The binder covers a largely nonpolar stretch of helix on a DUF4332 domain-containing protein from Aetokthonos hydrillicola. Alanine, methionine, valine and leucine side chains make up most of this surface, with an arginine toward one end.

Target sequence: MTVARHVTVARYRGGRTLNVPVIKDSGVLSIRESSRLLRIKSPHTINSYLKHLDLTDRDFLSWDELKEILSLREFLGLNPGQNSKAMFVLLRSRNQLATIFNENHINIEEKLERIKDDYYKQQRR

Starting binder, a 63-residue minibinder: PSEAELAEAKRMKKVIKDFIEEQFEDGNISKERKEEKLEELENIPPGSPDAIMAFFQRFAKSL

Structure prediction before any mutation:
Amino acid sequence: MTVARHVTVARYRGGRTLNVPVIKDSGVLSIRESSRLLRIKSPHTINSYLKHLDLTDRDFLSWDELKEILSLREFLGLNPGQNSKAMFVLLRSRNQLATIFNENHINIEEKLERIKDDYYKQQRR
Amino acid sequence: PSEAELAEAKRMKKVIKDFIEEQFEDGNISKERKEEKLEELENIPPGSPDAIMAFFQRFAKSL
């Protein structure tokens, strides 16, 4: 196994049976896949998010790292022009994001699960 | 202040420093205002995360 997700490359050729438990438990997402799953069209935007989250110089992201990008996207959308990437990082470090999302009726975990479902549907196709 | 509080303050100040630099690079503040705000940030006691956050919120609002 040459990659941490031992079946990721081999999956494209017919590894459906081998992949199902591995896909559900951990994803290895390219930057392009992450952008597509999050519907972020601008390379400038995704690269800016990666920079603020200390995720630069990566070929792949975990599902937990994708969750951080999703959370940043949702935070910036709450108060456009007022909310900044720097404020997100500070609020996260002080464990204040959950309260903010709850107050604004944003369920990050549900949004992530929907994104995971879309990913696994695309992998079957 | 505790070692954990010092480390938190250092991380917070780094984030805010980068934000101030970005405002200068984007043309939102002058070089002189950038340098003034960096000095104010440095002078905030490291055991005061609430003061560091208040400084950032005040600066961000002023833009």
């Amino acid at each position: 196994m040459t990659v941490a997700r031992h079946v990721t490359v081999a999956r494209y050729r017919g590894g459906r049976t081998l992949n199902v438990p591995v896909i559900k438990d951990s994803g290895v997402l390219s930057i392009r896949e992450s952008s597509r799953l999050l519907r972020i069209k601008s390379p400038h935007t995704i690269n800016s998010y990666l920079k603020h989250l200390d995720l630069t110089d990566r070929d792949f992201l975990s599902w937990d790292e994708l969750k951080e990008i999703l959370s940043l996207r949702e935070f910036l959308g709450l108060n456009p022009g007022q909310n900044s990437k720097a404020m997100f990082v500070l609020l996260r470090s002080r464990n204040q994001l959950a309260t903010i999302f709850n107050e604004n009726h944003i369920n990050i975990e549900e949004k992530l699960e929907r994104i995971k479902d879309d990913y696994y549907k695309q992998q079957r196709r | 202040p505790s070692e954990a509080e010092l480390a938190e303050a250092k991380r917070m100040k780094k984030v805010i420093k980068d934000f101030i630099e970005e405002q200068f690079e984007d043309g939102n503040i002058s070089k002189e205002r950038k340098e003034e705000k960096l000095e104010e940030l440095e002078n905030i006691p490291p055991g005061s995360p609430d003061a560091i956050m208040a400084f950032f919120q005040r600066f961000a609002k002023s833009l």

The binder's first and third helices lie against target A86, M87, V89, L90 and R94. Every structure and every effect on binding described here is predicted by a model, and none is measured. Each candidate is made from, and compared with, the best design so far, called the parent sequence.

## Candidate 1: positions 8 and 49

The substitutions are E to Y at position 8 and P to F at position 49. Binder E8, in the first helix, forms a salt bridge with target R94, which P49 in the third helix only grazes. By the model, this candidate is far less likely to bind, and it is dropped. It has no reliable pose. Losing the charge pair or crowding the arginine with rings could be responsible.

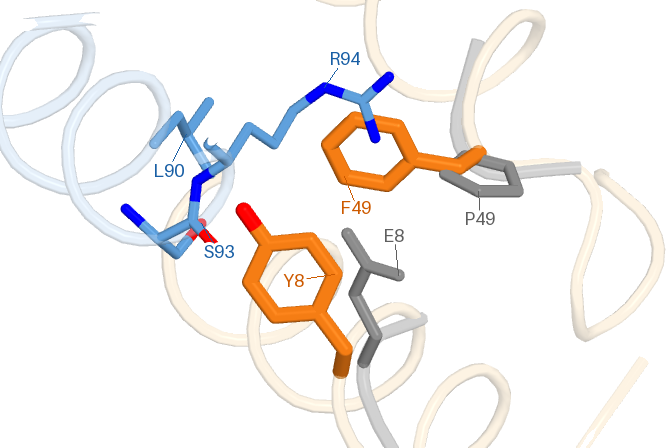
E to Y at 8 and P to F at 49, overlaid on the parent's pose near target L90, S93 and R94, with old side chains gray, new ones orange and target residues blue. Each close-up shows one of several predicted models, with close polar atoms joined by dashes; the text follows the consensus of the predictions, so the two can differ.

## Candidate 2: position 15

Binder V15, in the first helix, rests against target A86, V89 and L90. Changing V to F at position 15 makes predicted binding far less likely, so valine stays. The model cannot place the binder with confidence. A phenyl ring is probably too large for the space that valine fills.

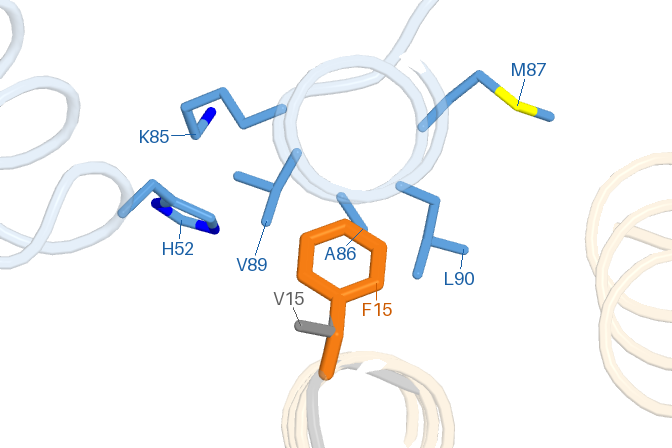
V to F at 15, overlaid on the parent's pose near target A86, V89 and L90.

## Candidate 3: positions 8 and 50

This candidate combines E to K at position 8 with D to S at position 50. Both original acids, on separate binder helices, pair with target R94. The model rates binding far less likely, and the parent sequence stands. No dependable pose emerges, plausibly because the arginine loses its negative partners and gains a positive neighbor.

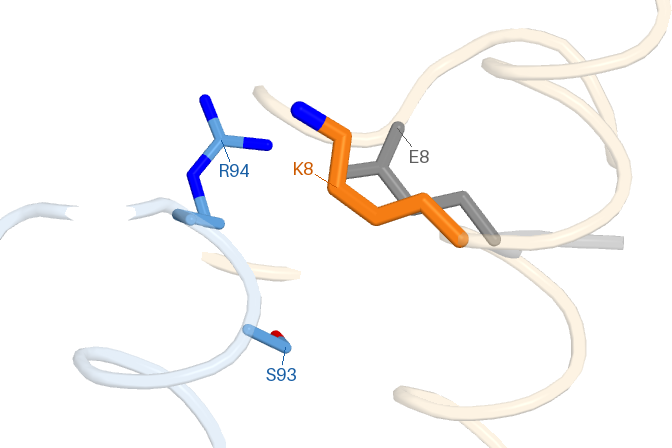
E to K at 8, overlaid on the parent's pose beside target S93 and R94.

## Candidate 4: positions 22 and 56

Next come E to G at position 22 and F to L at position 56. Binder E22 only brushes target H52, while F56, in the third helix, lies across target A86, M87 and L90. The pair is far less likely to bind, by the model, and is discarded. Its placement is uncertain. Leucine may cover the patch less fully than a ring, though glycine could also loosen the first helix.

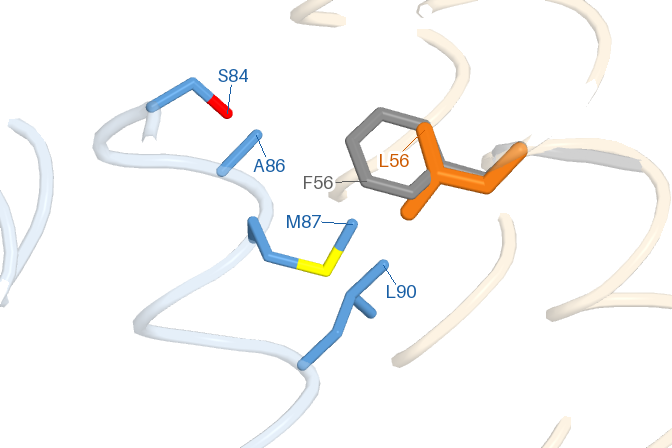
F to L at 56, overlaid on the parent's pose near target A86, M87 and L90.

## Candidate 5: positions 16 and 50

Here the substitutions are I to Y at position 16 and D to R at position 50. Binder I16, in the first helix, touches target L90, and D50 pairs with target R94. The predicted chance of binding falls steeply, and neither is kept. There is no trustworthy pose to inspect, but arginine facing arginine suggests repulsion, and tyrosine may be too bulky.

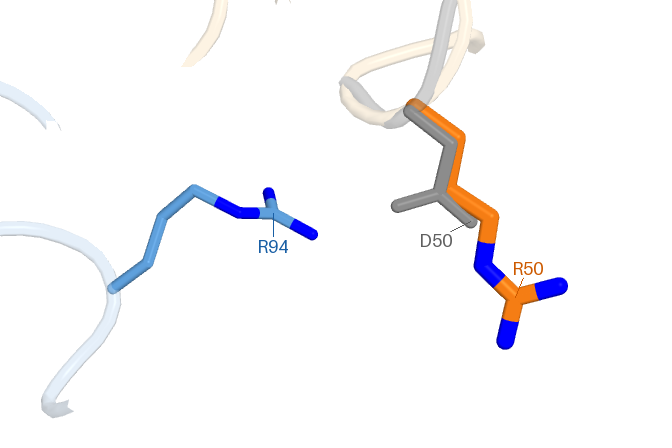
D to R at 50, overlaid on the parent's pose beside target R94.

## Candidate 6: positions 50 and 56

D to F at position 50 accompanies F to M at position 56. These replace a binder salt bridge to target R94 and the ring covering target A86, M87 and L90. The model finds the result far less likely to bind, leaving the parent sequence in place. It settles on no clear pose. Phenylalanine cannot balance the arginine's charge, and flexible methionine may be a poor stand-in for a flat ring.

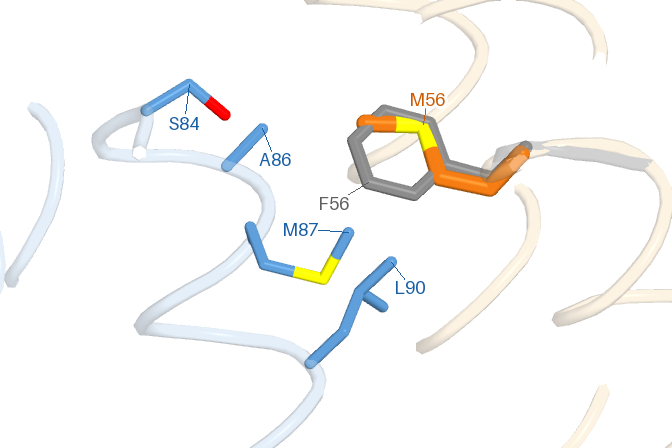
F to M at 56, overlaid on the parent's pose near target A86, M87 and L90.

## Candidate 7: positions 8 and 16

The binder takes E to Q at position 8, where glutamate pairs with target R94, and I to M at position 16, where isoleucine meets target L90. Binding becomes far less likely in the model, and both are set aside. The pose is unreliable. Glutamine keeps glutamate's shape without its charge, which hints that charge matters, although methionine may share the blame.

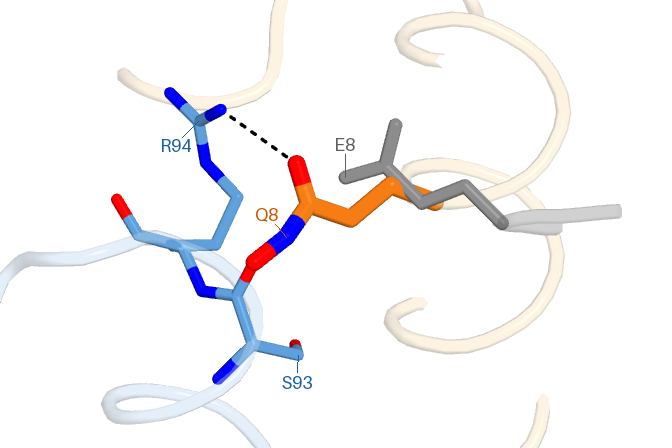
E to Q at 8, shown with target S93 and R94.

## Candidate 8: positions 8 and 16

E to K at position 8 now comes with I to L at position 16, again altering binder contacts with target R94 and L90. This combination is also far less likely to bind, by the model, and is not retained. With no firm pose, charge reversal is the natural suspect, but leucine's different branching cannot be cleared.

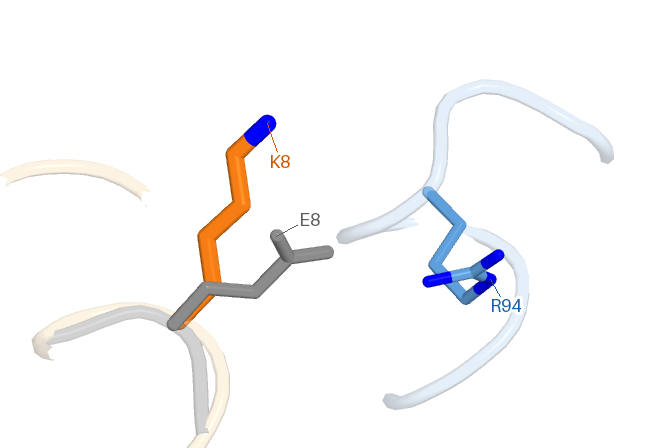
E to K at 8, overlaid on the parent's pose beside target R94.

## Candidate 9: position 56

A lone substitution, F to Y at position 56, adds a hydroxyl to the binder ring that lies on target A86, M87 and L90. The model judges binding far less likely, so phenylalanine remains. No confident arrangement results. This nonpolar site may offer the hydroxyl neither room nor a hydrogen-bond partner.

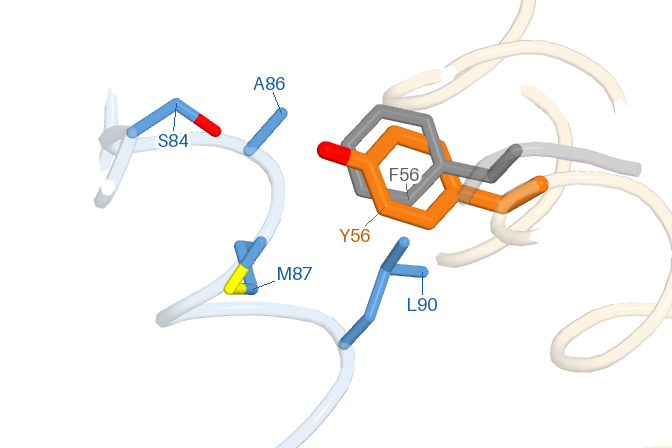
F to Y at 56, shown with target S84, A86, M87 and L90.

## Candidate 10: positions 12 and 50

M to L at position 12 is paired with D to E at position 50. Binder M12, in the first helix, contacts target L90, and D50 bridges to target R94. By the model, the candidate is far less likely to bind, and it goes no further. It lacks a credible pose. Both substitutions preserve chemical character, so reach or shape probably matters at one position or both.

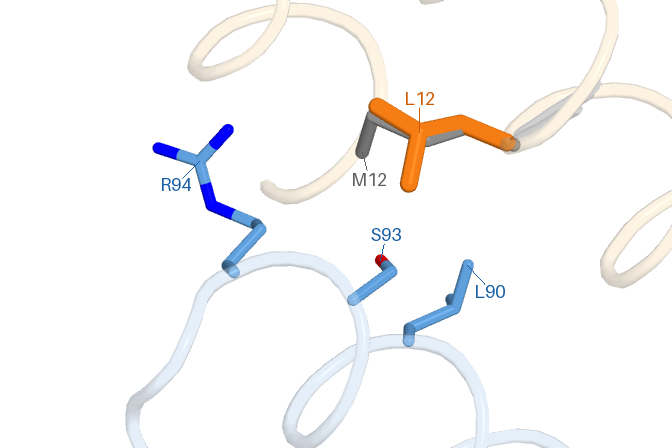
M to L at 12, overlaid on the parent's pose near target L90, S93 and R94.

## Candidate 11: position 53

Binder M53, in the third helix, sits against target L90. With M to L at position 53, the design is more likely to bind, by the model, and becomes the parent sequence.

L53 keeps the L90 contact and also reaches target L91 and R94. Elsewhere, binder P49 settles against R94, while V15 loses touch with target V89. Branched leucine seems to fill the space between the target's leucines and the arginine's hydrocarbon stem better than unbranched methionine.

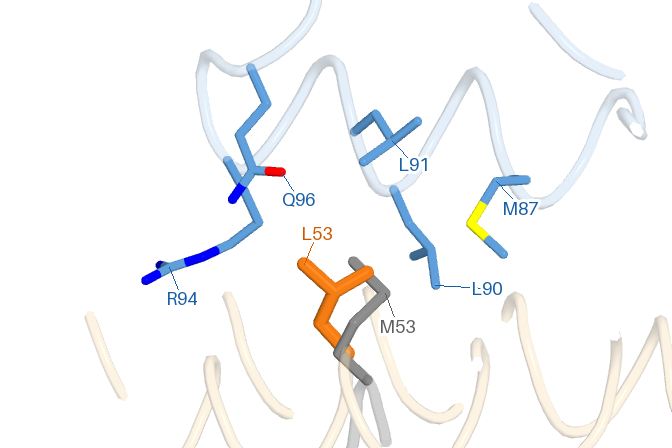
M to L at 53, shown with target M87, L90, L91, R94 and Q96.

## Candidate 12: position 16

On the new parent sequence, I to K at position 16 replaces a binder side chain that touches target L90. Predicted binding is far less likely, and the substitution is rejected. The model offers no convincing pose. A long, positively charged side chain presumably fits badly beside the leucine.

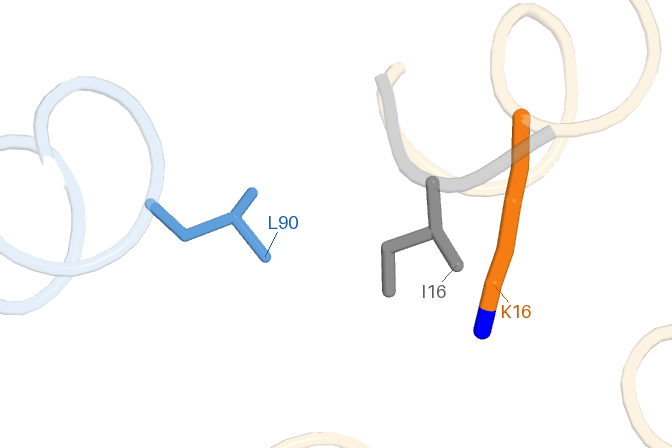
I to K at 16, overlaid on the parent's pose beside target L90.

## Candidate 13: positions 42 and 57

The substitutions are E to D at position 42 and Q to M at position 57. Binder E42, in the second helix, has no lasting target contact, whereas Q57, in the third, leans on target M87. The model considers this candidate more likely to bind, and both carry forward.

D42 likewise makes no stable contact, M57 stays against M87, and binder E8 gains a hydrogen bond to target S93. A nonpolar partner may suit M87 better than an amide does, but neither substitution is tested alone.

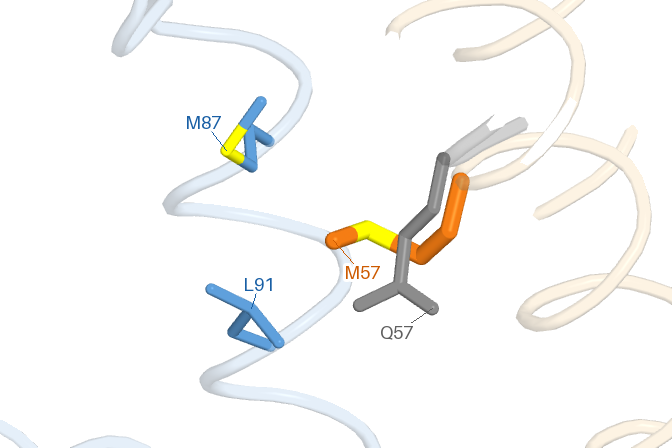
Q to M at 57, shown with target M87 and L91.

## Candidate 14: positions 5 and 16

In the first helix, E to D at position 5 joins I to T at position 16. Binder E5 makes no consistent contact with the target, and I16 rests on target L90. Binding is more likely by the model, making this the new parent sequence.

D5 has no regular contact either, and T16 only skims L90, while binder M12 now also meets target S93. Threonine keeps isoleucine's branching near the backbone in a smaller side chain, which may let the helix settle differently. The contacts do not clearly explain the gain or assign it to either substitution.

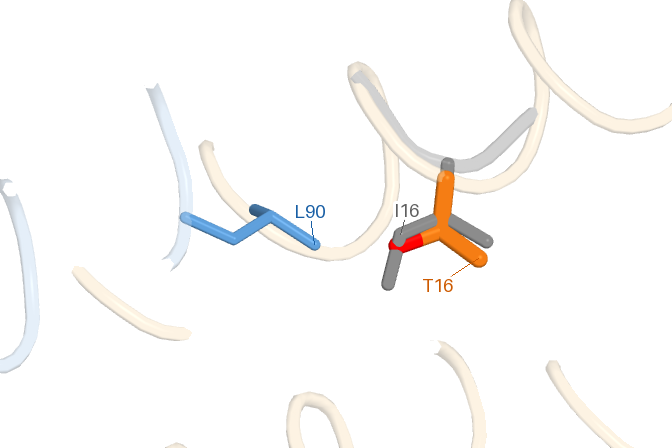
I to T at 16, shown with target L90.

## Candidate 15: position 60

A to Y at position 60 enlarges a residue in the binder's third helix that just reaches target M87. The candidate is less likely to bind, by the model, so alanine stays. Y60 does lie against M87 and forms a hydrogen bond with target Q82. These contacts do not account for the decline, and show that touching more of the target need not improve a prediction.

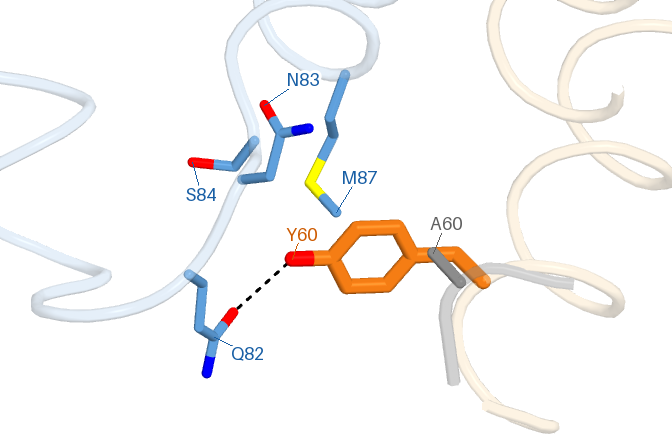
A to Y at 60, shown with target Q82, N83, S84 and M87.

## Candidate 16: positions 49 and 56

This candidate carries P to L at position 49 and F to S at position 56. Binder P49 now rests on target R94, and F56 spans target A86, M87 and L90. The model makes it far less likely to bind, and the parent sequence holds. No secure pose is found. Serine probably leaves the nonpolar patch uncovered, and losing proline may alter the start of the third helix.

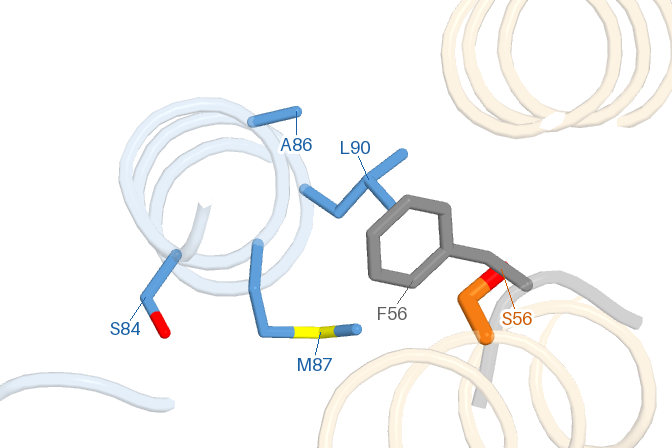
F to S at 56, overlaid on the parent's pose near target A86, M87 and L90.

## What the target wants

The best design is candidate 14, which has a confidently modelled interface and is predicted to be far more likely to bind than the start. It carries E to D at 5, I to T at 16, E to D at 42, M to L at 53 and Q to M at 57.

Final sequence: PSEADLAEAKRMKKVTKDFIEEQFEDGNISKERKEEKLEELDNIPPGSPDAILAFFMRFAKSL

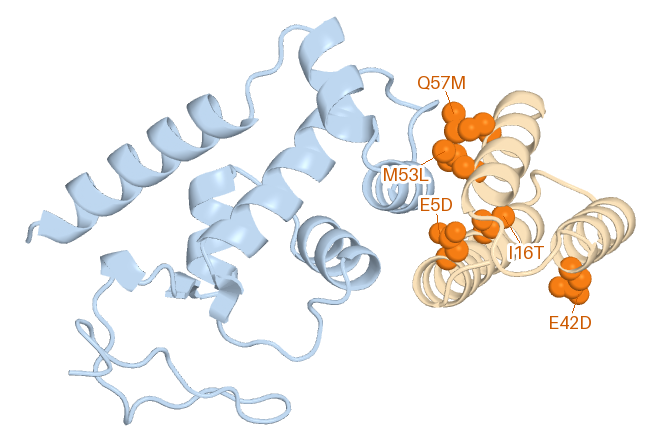
The final complex, with the target pale blue, the binder pale orange and side chains that differ from the start as orange spheres.

The predictions favor closely fitted nonpolar side chains over target A86, M87, L90 and L91. The clearest evidence comes from single substitutions in the binder: leucine beats methionine at 53, phenylalanine beats tyrosine at 56, and valine beats phenylalanine at 15. Binder M12, F19 and M57 complete this surface. At 16, small, uncharged threonine is accommodated, at least alongside D5.

Around target R94, the predictions favor keeping binder E8 and D50 as acidic partners, with P49 alongside. Every candidate that alters these positions fares far worse, though each also carries a second substitution. The modelled results argue against positive charge at 8, 16 or 50, large rings at 15 or 60, and a polar group at 56.